# A minibinder against an Oceanithermus iron-sulfur cluster assembly protein

The starting design was a 66-residue minibinder that lay against an iron-sulfur cluster assembly accessory protein from Oceanithermus, possibly a single domain of it.

Target sequence: METQTAVGLTVTEAAAAKLAEVLQQLEKPRAAVRVYAQGHGHHVQYGMSVDEHALDGDVVLQAGTVTIRVDPVSWTQLEGATIDWTAGEQGEGFVIQPARAHEGCGCGGGCGCGH

Starting binder: SASSETYTLLILREGGAVTIDIWVQEGRSPRRRYRRRGTEEEVERFLRSPFPREVAERLLALLRRQ

Backbone model:
Amino acid sequence: METQTAVGLTVTEAAAAKLAEVLQQLEKPRAAVRVYAQGHGHHVQYGMSVDEHALDGDVVLQAGTVTIRVDPVSWTQLEGATIDWTAGEQGEGFVIQPARAHEGCGCGGGCGCGH
Amino acid sequence: SASSETYTLLILREGGAVTIDIWVQEGRSPRRRYRRRGTEEEVERFLRSPFPREVAERLLALLRRQ
């Protein structure tokens, strides 16, 4: 690839606001958030931490006032994903949806794979 | 499917203490949350307790990259 074009990691307004709140509570409003992925396929787990140092090859994104950094290895699992902050049964939380959130034909007998 | 759970770990280090938040999601819904604060050893011990072994190993790998 001769030209580097970032295909987005989507960070919703709610998630960006929550990350900004986290940074303010730490009194590090200018620090970046580093997002990590560990695993392969649909067996991937995600991590986030406060990061004050850029590394070579990081993908860098802006989400509101928050700088997001992703290492190149983790980017393979995070490209095209969405980070959201949303409500669930036990309160609010971060949700990360990979670009391939639904793999295969797993919807039971109602989809085109079923008869 | 029960096997489609995804875990997101937030790691905060404050001096000698580590605070983790973990959100467990199924699909687009957060289902459970765990929060722990302690030494690195205490947090690592927690991660080995409530999660399947493969998940625990991935979460420990994320923690140790910090």
């Amino acid at each position: 690839m001769e030209t580097q074009t970032a295909v987005g990691l989507t960070v919703t307004e709610a998630a960006a606001a929550k990350l900004a709140e986290v940074l303010q509570q730490l009194e590090k409003p200018r620090a970046a958030v580093r997002v990590y992925a560990q695993g392969h396929g649909h067996h991937v787990q995600y991590g986030m931490s406060v990061d004050e140092h850029a590394l070579d090859g990081d993908v860098v994104l802006q989400a509101g006032t928050v700088t997001i950094r992703v290492d190149p290895v983790s980017w393979t699992q995070l490209e095209g994903a969405t980070i959201d902050w949303t409500a669930g049964e036990q309160g609010e939380g971060f949700v990360i949806q990979p670009a391939r959130a639904h793999e295969g034909c797993g919807c039971g007998g109602g989809c085109g794979c079923g008869h | 499917s029960a096997s489609s759970e995804t875990y997101t770990l937030l790691i905060l280090r404050e001096g000698g203490a580590v605070t983790i938040d973990i959100w467990v999601q199924e699909g687009r819904s957060p289902r459970r949350r765990y929060r722990r604060r302690g030494t690195e050893e205490e947090v690592e011990r927690f991660l080995r307790s409530p999660f399947p072994r493969e998940v625990a190993e991935r979460l420990l790998a994320l923690l140790r990259r910090q």

The binder's first strand paired with a target strand, its Tyr7, Leu9 and Ile11 making backbone hydrogen bonds along the stretch from Gln45 to Met48. On one side, binder Trp23, Gln25, Arg28 and Pro30 met the target between Trp85 and Gln97. On the other, Arg58, Ala61 and Leu62 of the binder's second helix, followed by Arg65, covered the surface around target Tyr36, Gln38 and Gln45.

All structures and outcomes here were computed by a predictive model, and none was verified experimentally. Each mutant was made from and compared with the reference, the best design up to that point.

## 1. R28K

The R28K mutant scored far below the starting design. Binder Arg28, in a loop, had rested against target Gln97, and with lysine there the model could not place the binder reliably. The swap preserved the positive charge, and that modest contact did not explain so large a loss.

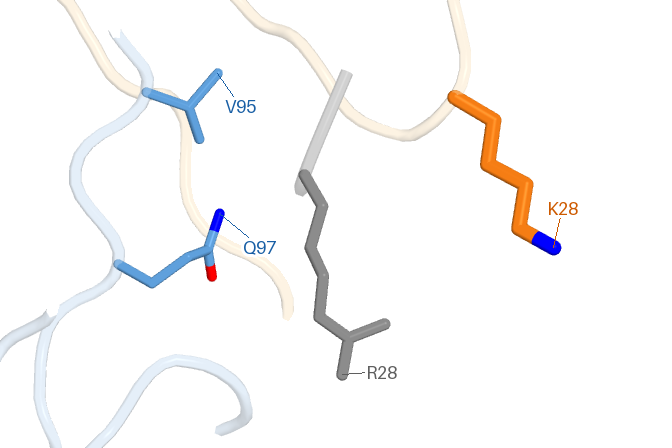
R28K, overlaid on the reference pose near target Val95 and Gln97, with the old side chain in gray, the new one in orange and target residues in blue. These views use one predicted model apiece and draw its polar contacts as dashes; the text counts only contacts that most of the models share.

## 2. L12H

With L12H, predicted affinity fell. Leu12, on the binder's first strand, had touched target Val22, whereas histidine met Leu26, Lys28 and Val50. The binder shifted, gaining a backbone link to target Val50 but losing the contact between its Thr6 and target Tyr46. A polar ring may have suited this largely nonpolar patch poorly.

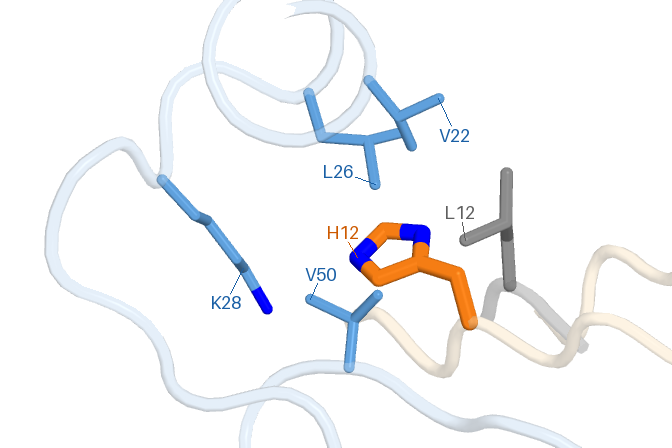
L12H with target Val22, Leu26, Lys28 and Val50.

## 3. L9M and Q25N

Together, L9M and Q25N left the score about level. Binder Met9 kept the pairing with target Tyr46 and Met48, which ran through the backbone. On the second strand, the shorter Asn25 still touched target Val95 but hydrogen-bonded to the backbone of Phe94 instead of Ile96. Neither swap was retained.

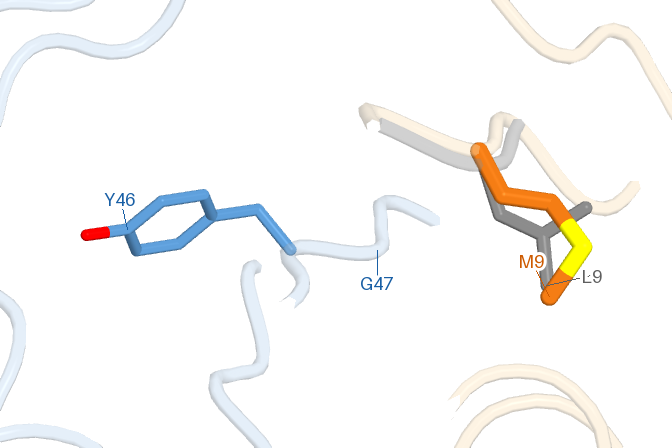
L9M beside target Tyr46 and Gly47.

## 4. T8V

The T8V mutant scored above the reference and replaced it. On the binder's first strand, threonine and valine both lay against target Ile96. The two have nearly the same shape, but valine carries a methyl in place of the hydroxyl, which probably made it a better neighbor for a hydrocarbon side chain.

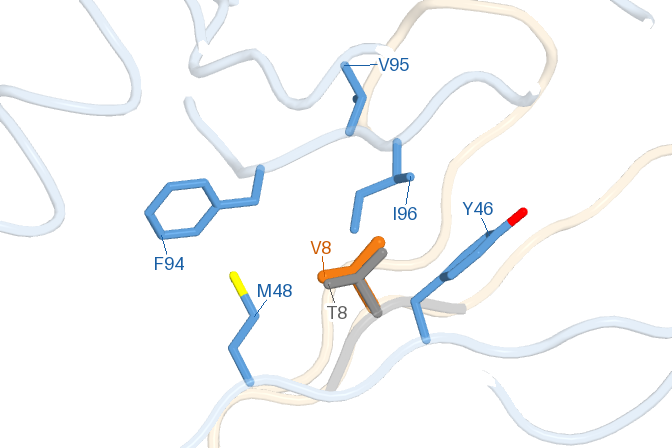
T8V among target Tyr46, Met48, Phe94, Val95 and Ile96.

## 5. Y7W, L12A, R32L and L59S

Combining Y7W, L12A, R32L and L59S gave a mutant far inferior by the score. Binder Trp7 preserved tyrosine's contacts with target Gln45 and Tyr46, while Ala12 gave up Val22 and met Leu26 and Val50. Leu32 had no lasting partner, and Ser59 hydrogen-bonded to target Tyr36. The unchanged binder Arg58 lost its hold on His43 and Gln45, which may have mattered, but no single swap could be blamed.

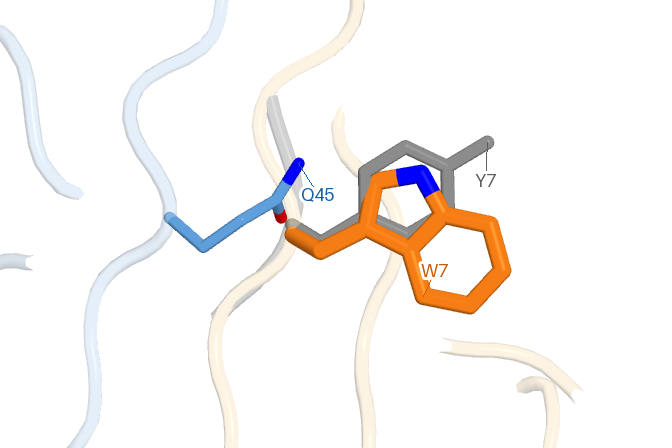
Y7W next to target Gln45.

## 6. P30I

P30I made no appreciable difference to the score. Proline, on the binder's third strand, had touched target Thr86, Ala87, Gly88, Gly93 and Val95, and isoleucine kept only Val95. Proline's broad footprint therefore appeared dispensable, though the reference kept it.

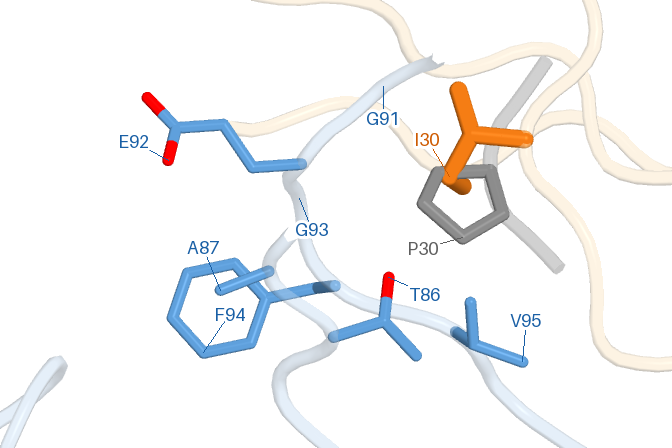
P30I with target Thr86, Ala87, Gly93 and Val95.

## 7. L10D, E14V, L62I and R65V

Predicted affinity fell steeply with L10D, E14V, L62I and R65V. No trustworthy binding arrangement emerged, so only the old contacts offered clues. Binder Leu10 had touched target Met48, Glu14 had touched Leu26, Leu62 had covered the surface around Tyr36 and Gly47, and Arg65 had formed a salt bridge with Asp71. Placing a charged aspartate beside nonpolar Met48 was a plausible cost, but it was not tested alone.

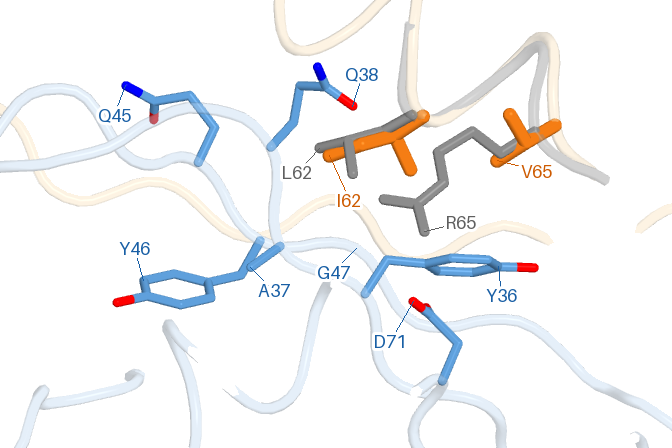
L62I and R65V, overlaid on the reference pose near target Tyr36, Gln38, Gly47 and Asp71.

## 8. L9Y and S29D

The mutant carrying L9Y and S29D scored well below the reference. Binder Tyr9 kept the strand pairing and also pressed against target Tyr46 and Gly47, while Asp29, like the serine before it, only grazed the target. Binder Tyr7 and Arg58 lost hydrogen bonds to Gln45 and His43, respectively. The bulky ring may have crowded the paired strands, although a cost from the aspartate could not be excluded.

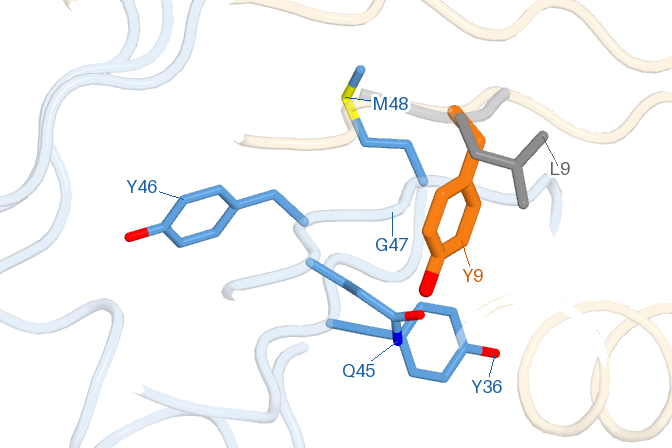
L9Y with target Tyr36, Tyr46, Gly47 and Met48.

## 9. Y7F, S29G, V55F and R58N

With Y7F, S29G, V55F and R58N, predicted affinity dropped sharply. In the binder's second helix, Phe55 and Asn58 both engaged target Gln45, but arginine's contacts with Gln38 and His43 disappeared. Gly29 remained marginal. The binder moved, and its Phe7 and Leu9 lost their backbone pairing with target Tyr46, while Ile11 gained pairing with Val50. That disturbed strand probably contributed, whichever swap caused it.

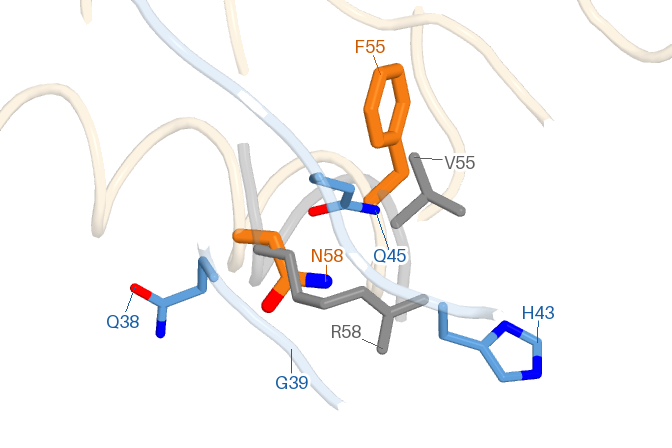
R58N and V55F with target Gln38, Gly39, His43 and Gln45.

## 10. L9Y, R28V, P30A and A61R

The set L9Y, R28V, P30A and A61R proved greatly inferior by the score. The model found no convincing placement. In the reference, binder Leu9 had paired with the target strand, while Arg28, Pro30 and Ala61 had touched Gln97, the Val95 region and Gln38, respectively. Tyr9 had now appeared in two heavy losses, which made it a suspect without isolating its effect.

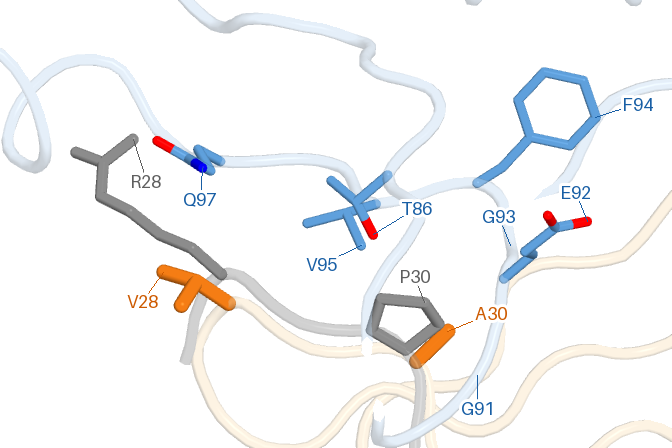
P30A and R28V near target Thr86, Gly93, Val95 and Gln97.

## 11. L10W

The L10W mutant scored below the reference. Binder Leu10 had rested on target Met48, and tryptophan reached Val22 and Val50 as well. Meanwhile, binder Leu62 lost touch with target Gly47. The large indole may have fitted awkwardly despite its wider reach.

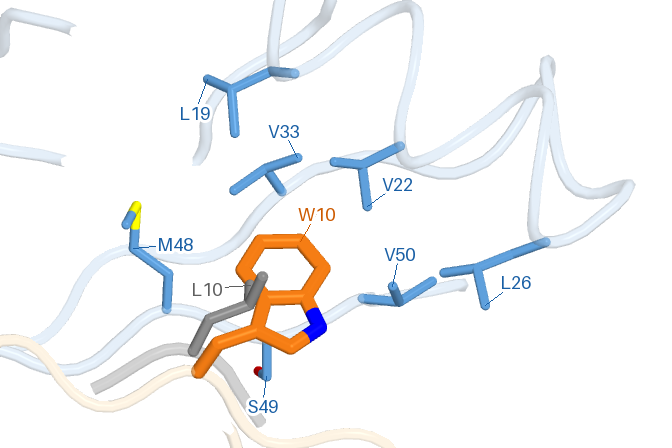
L10W among target Val22, Leu26, Met48 and Val50.

## 12. A61M

After A61M, the score was essentially unchanged. Alanine and methionine both touched target Gln38 from the binder's second helix, and binder Gln66 gained a hydrogen bond to target Ser49. The longer side chain apparently found room but little to gain, and it was not kept.

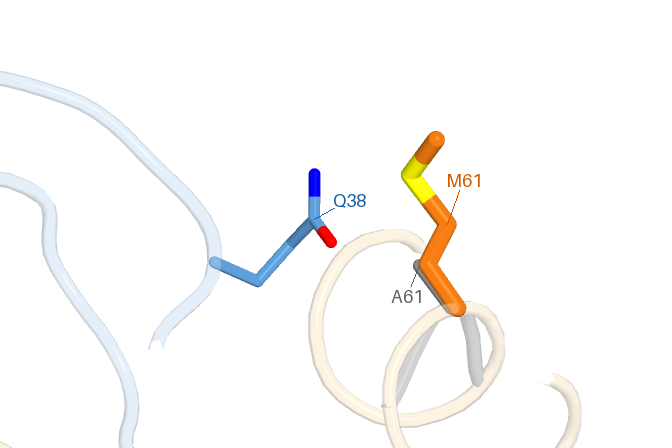
A61M beside target Gln38.

## 13. L9I and R58E

Predicted affinity rose with L9I and R58E, and this mutant became the reference. Binder Ile9 maintained the pairing with target Tyr46 and Met48. Where Arg58 had bonded to the backbone of target His43, Glu58 hydrogen-bonded to His43 and Gln45, and binder Glu54 also came against His43. A carboxylate can accept hydrogen bonds from histidine and glutamine, and isoleucine favors strands, so either swap or both could have helped.

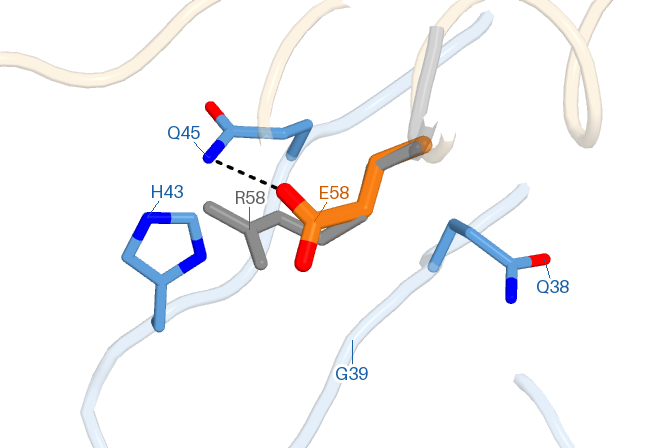
R58E with target Gln38, Gly39, His43 and Gln45.

## 14. R31S

The R31S mutant scored on a par with the reference and was set aside. Arg31, on the binder's third strand, had only brushed target Gln90, and serine stayed similarly distant from Glu89 and Gln90. This peripheral position seemed to contribute little.

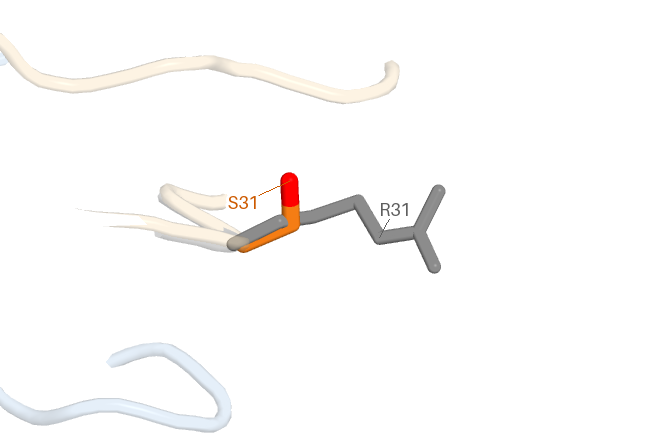
R31S, with no target residue near enough to be drawn.

## 15. L12I

With L12I, predicted affinity held roughly steady. The binder side chain traded target Val22 for Leu26, apparently exchanging one nonpolar contact for an equivalent one. The reference kept its leucine.

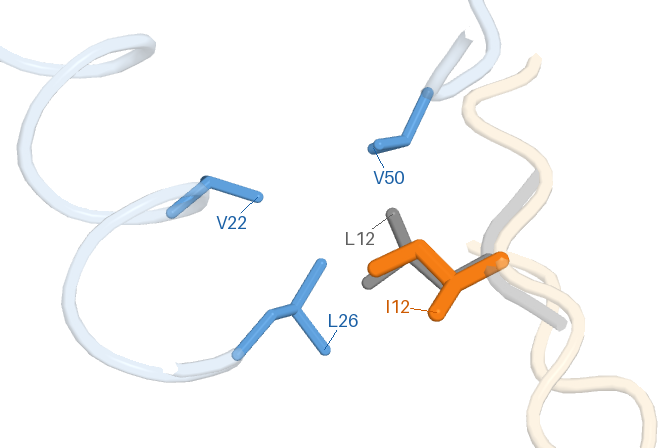
L12I with target Val22, Leu26 and Val50.

## 16. R65K

R65K left the score much as it was. Near the binder's C terminus, lysine retained the contact with target Tyr36 and the hydrogen bond to Gln38. It lost arginine's salt bridge with Asp71 and its bonds to Ser74 and the Ala37 backbone. Those polar links evidently added little, perhaps because water competed for them. Arginine stayed in the reference.

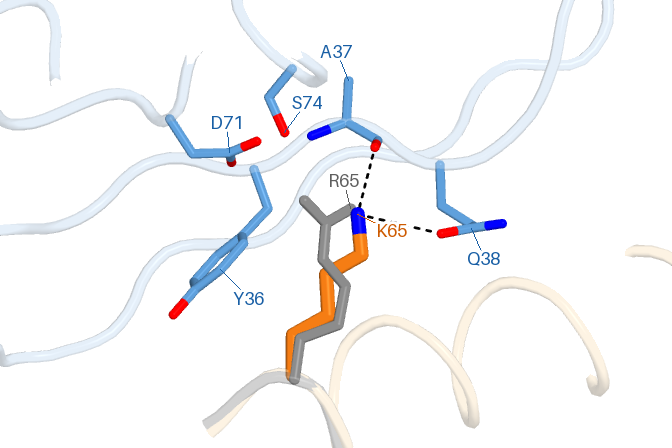
R65K with target Tyr36, Ala37, Gln38, Asp71 and Ser74.

## 17. L12I, R28K, R31V and L62I

The combination of L12I, R28K, R31V and L62I was superior by the score and became the reference. Binder Ile12 moved from target Val22 to Leu26, Lys28 kept Gln97, and Val31 had no persistent partner. Ile62 left Gln45 but still covered Tyr36, Gln38, Tyr46 and Gly47. These small changes did not explain the gain. L12I alone had been neutral and R28K very costly in the starting design, so the effect of a swap appeared to depend on the surrounding sequence.

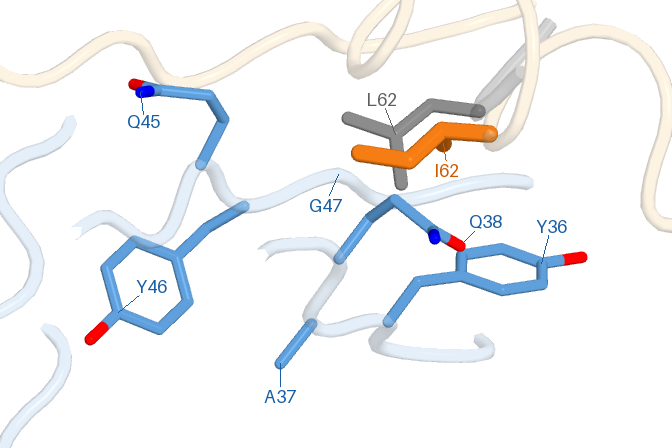
L62I with target Tyr36, Gln38, Gln45, Tyr46 and Gly47.

## What the predictions favored

Mutant 17 was the best overall, scoring far above the start with a confidently predicted interface. It carried T8V, L9I, L12I, R28K, R31V, R58E and L62I.

Final binder: SASSETYVILIIREGGAVTIDIWVQEGKSPVRRYRRRGTEEEVERFLRSPFPREVAEELLAILRRQ

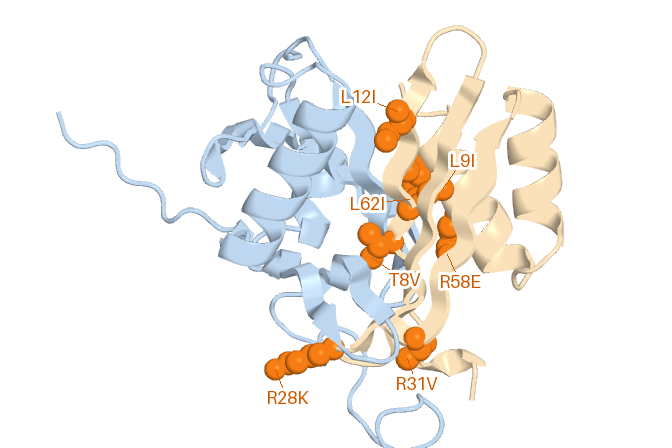
The final complex, with the target in pale blue, the binder in pale orange and side chains that differ from the start as orange spheres.

The predictions favored a binder whose positions 7, 9 and 11 paired with the target backbone from Gln45 to Met48, with medium-sized aliphatic side chains along that strand. Valine at 8 against target Ile96 was the only gain traced to a single swap. Leucine suited position 10 beside Met48, and leucine or isoleucine suited 9 and 12.

On one flank, the best design placed Glu58 by target His43 and Gln45, Ile62 over Tyr36 and Gly47, and a long basic residue at 65. On the other, it retained Trp23, never varied, against target Trp85 and Phe94, and Gln25 by Val95. Binder positions 30, 31, 61 and 65 each tolerated a lone swap, whereas lysine at 28 fared well only in the final combination.

The predictions argued against tryptophan at 10, histidine at 12 and, less certainly, tyrosine at 9 or aspartate at 10. Extra contacts from large rings did not make up for what those mutants lost, and the better designs kept the strand pairing intact.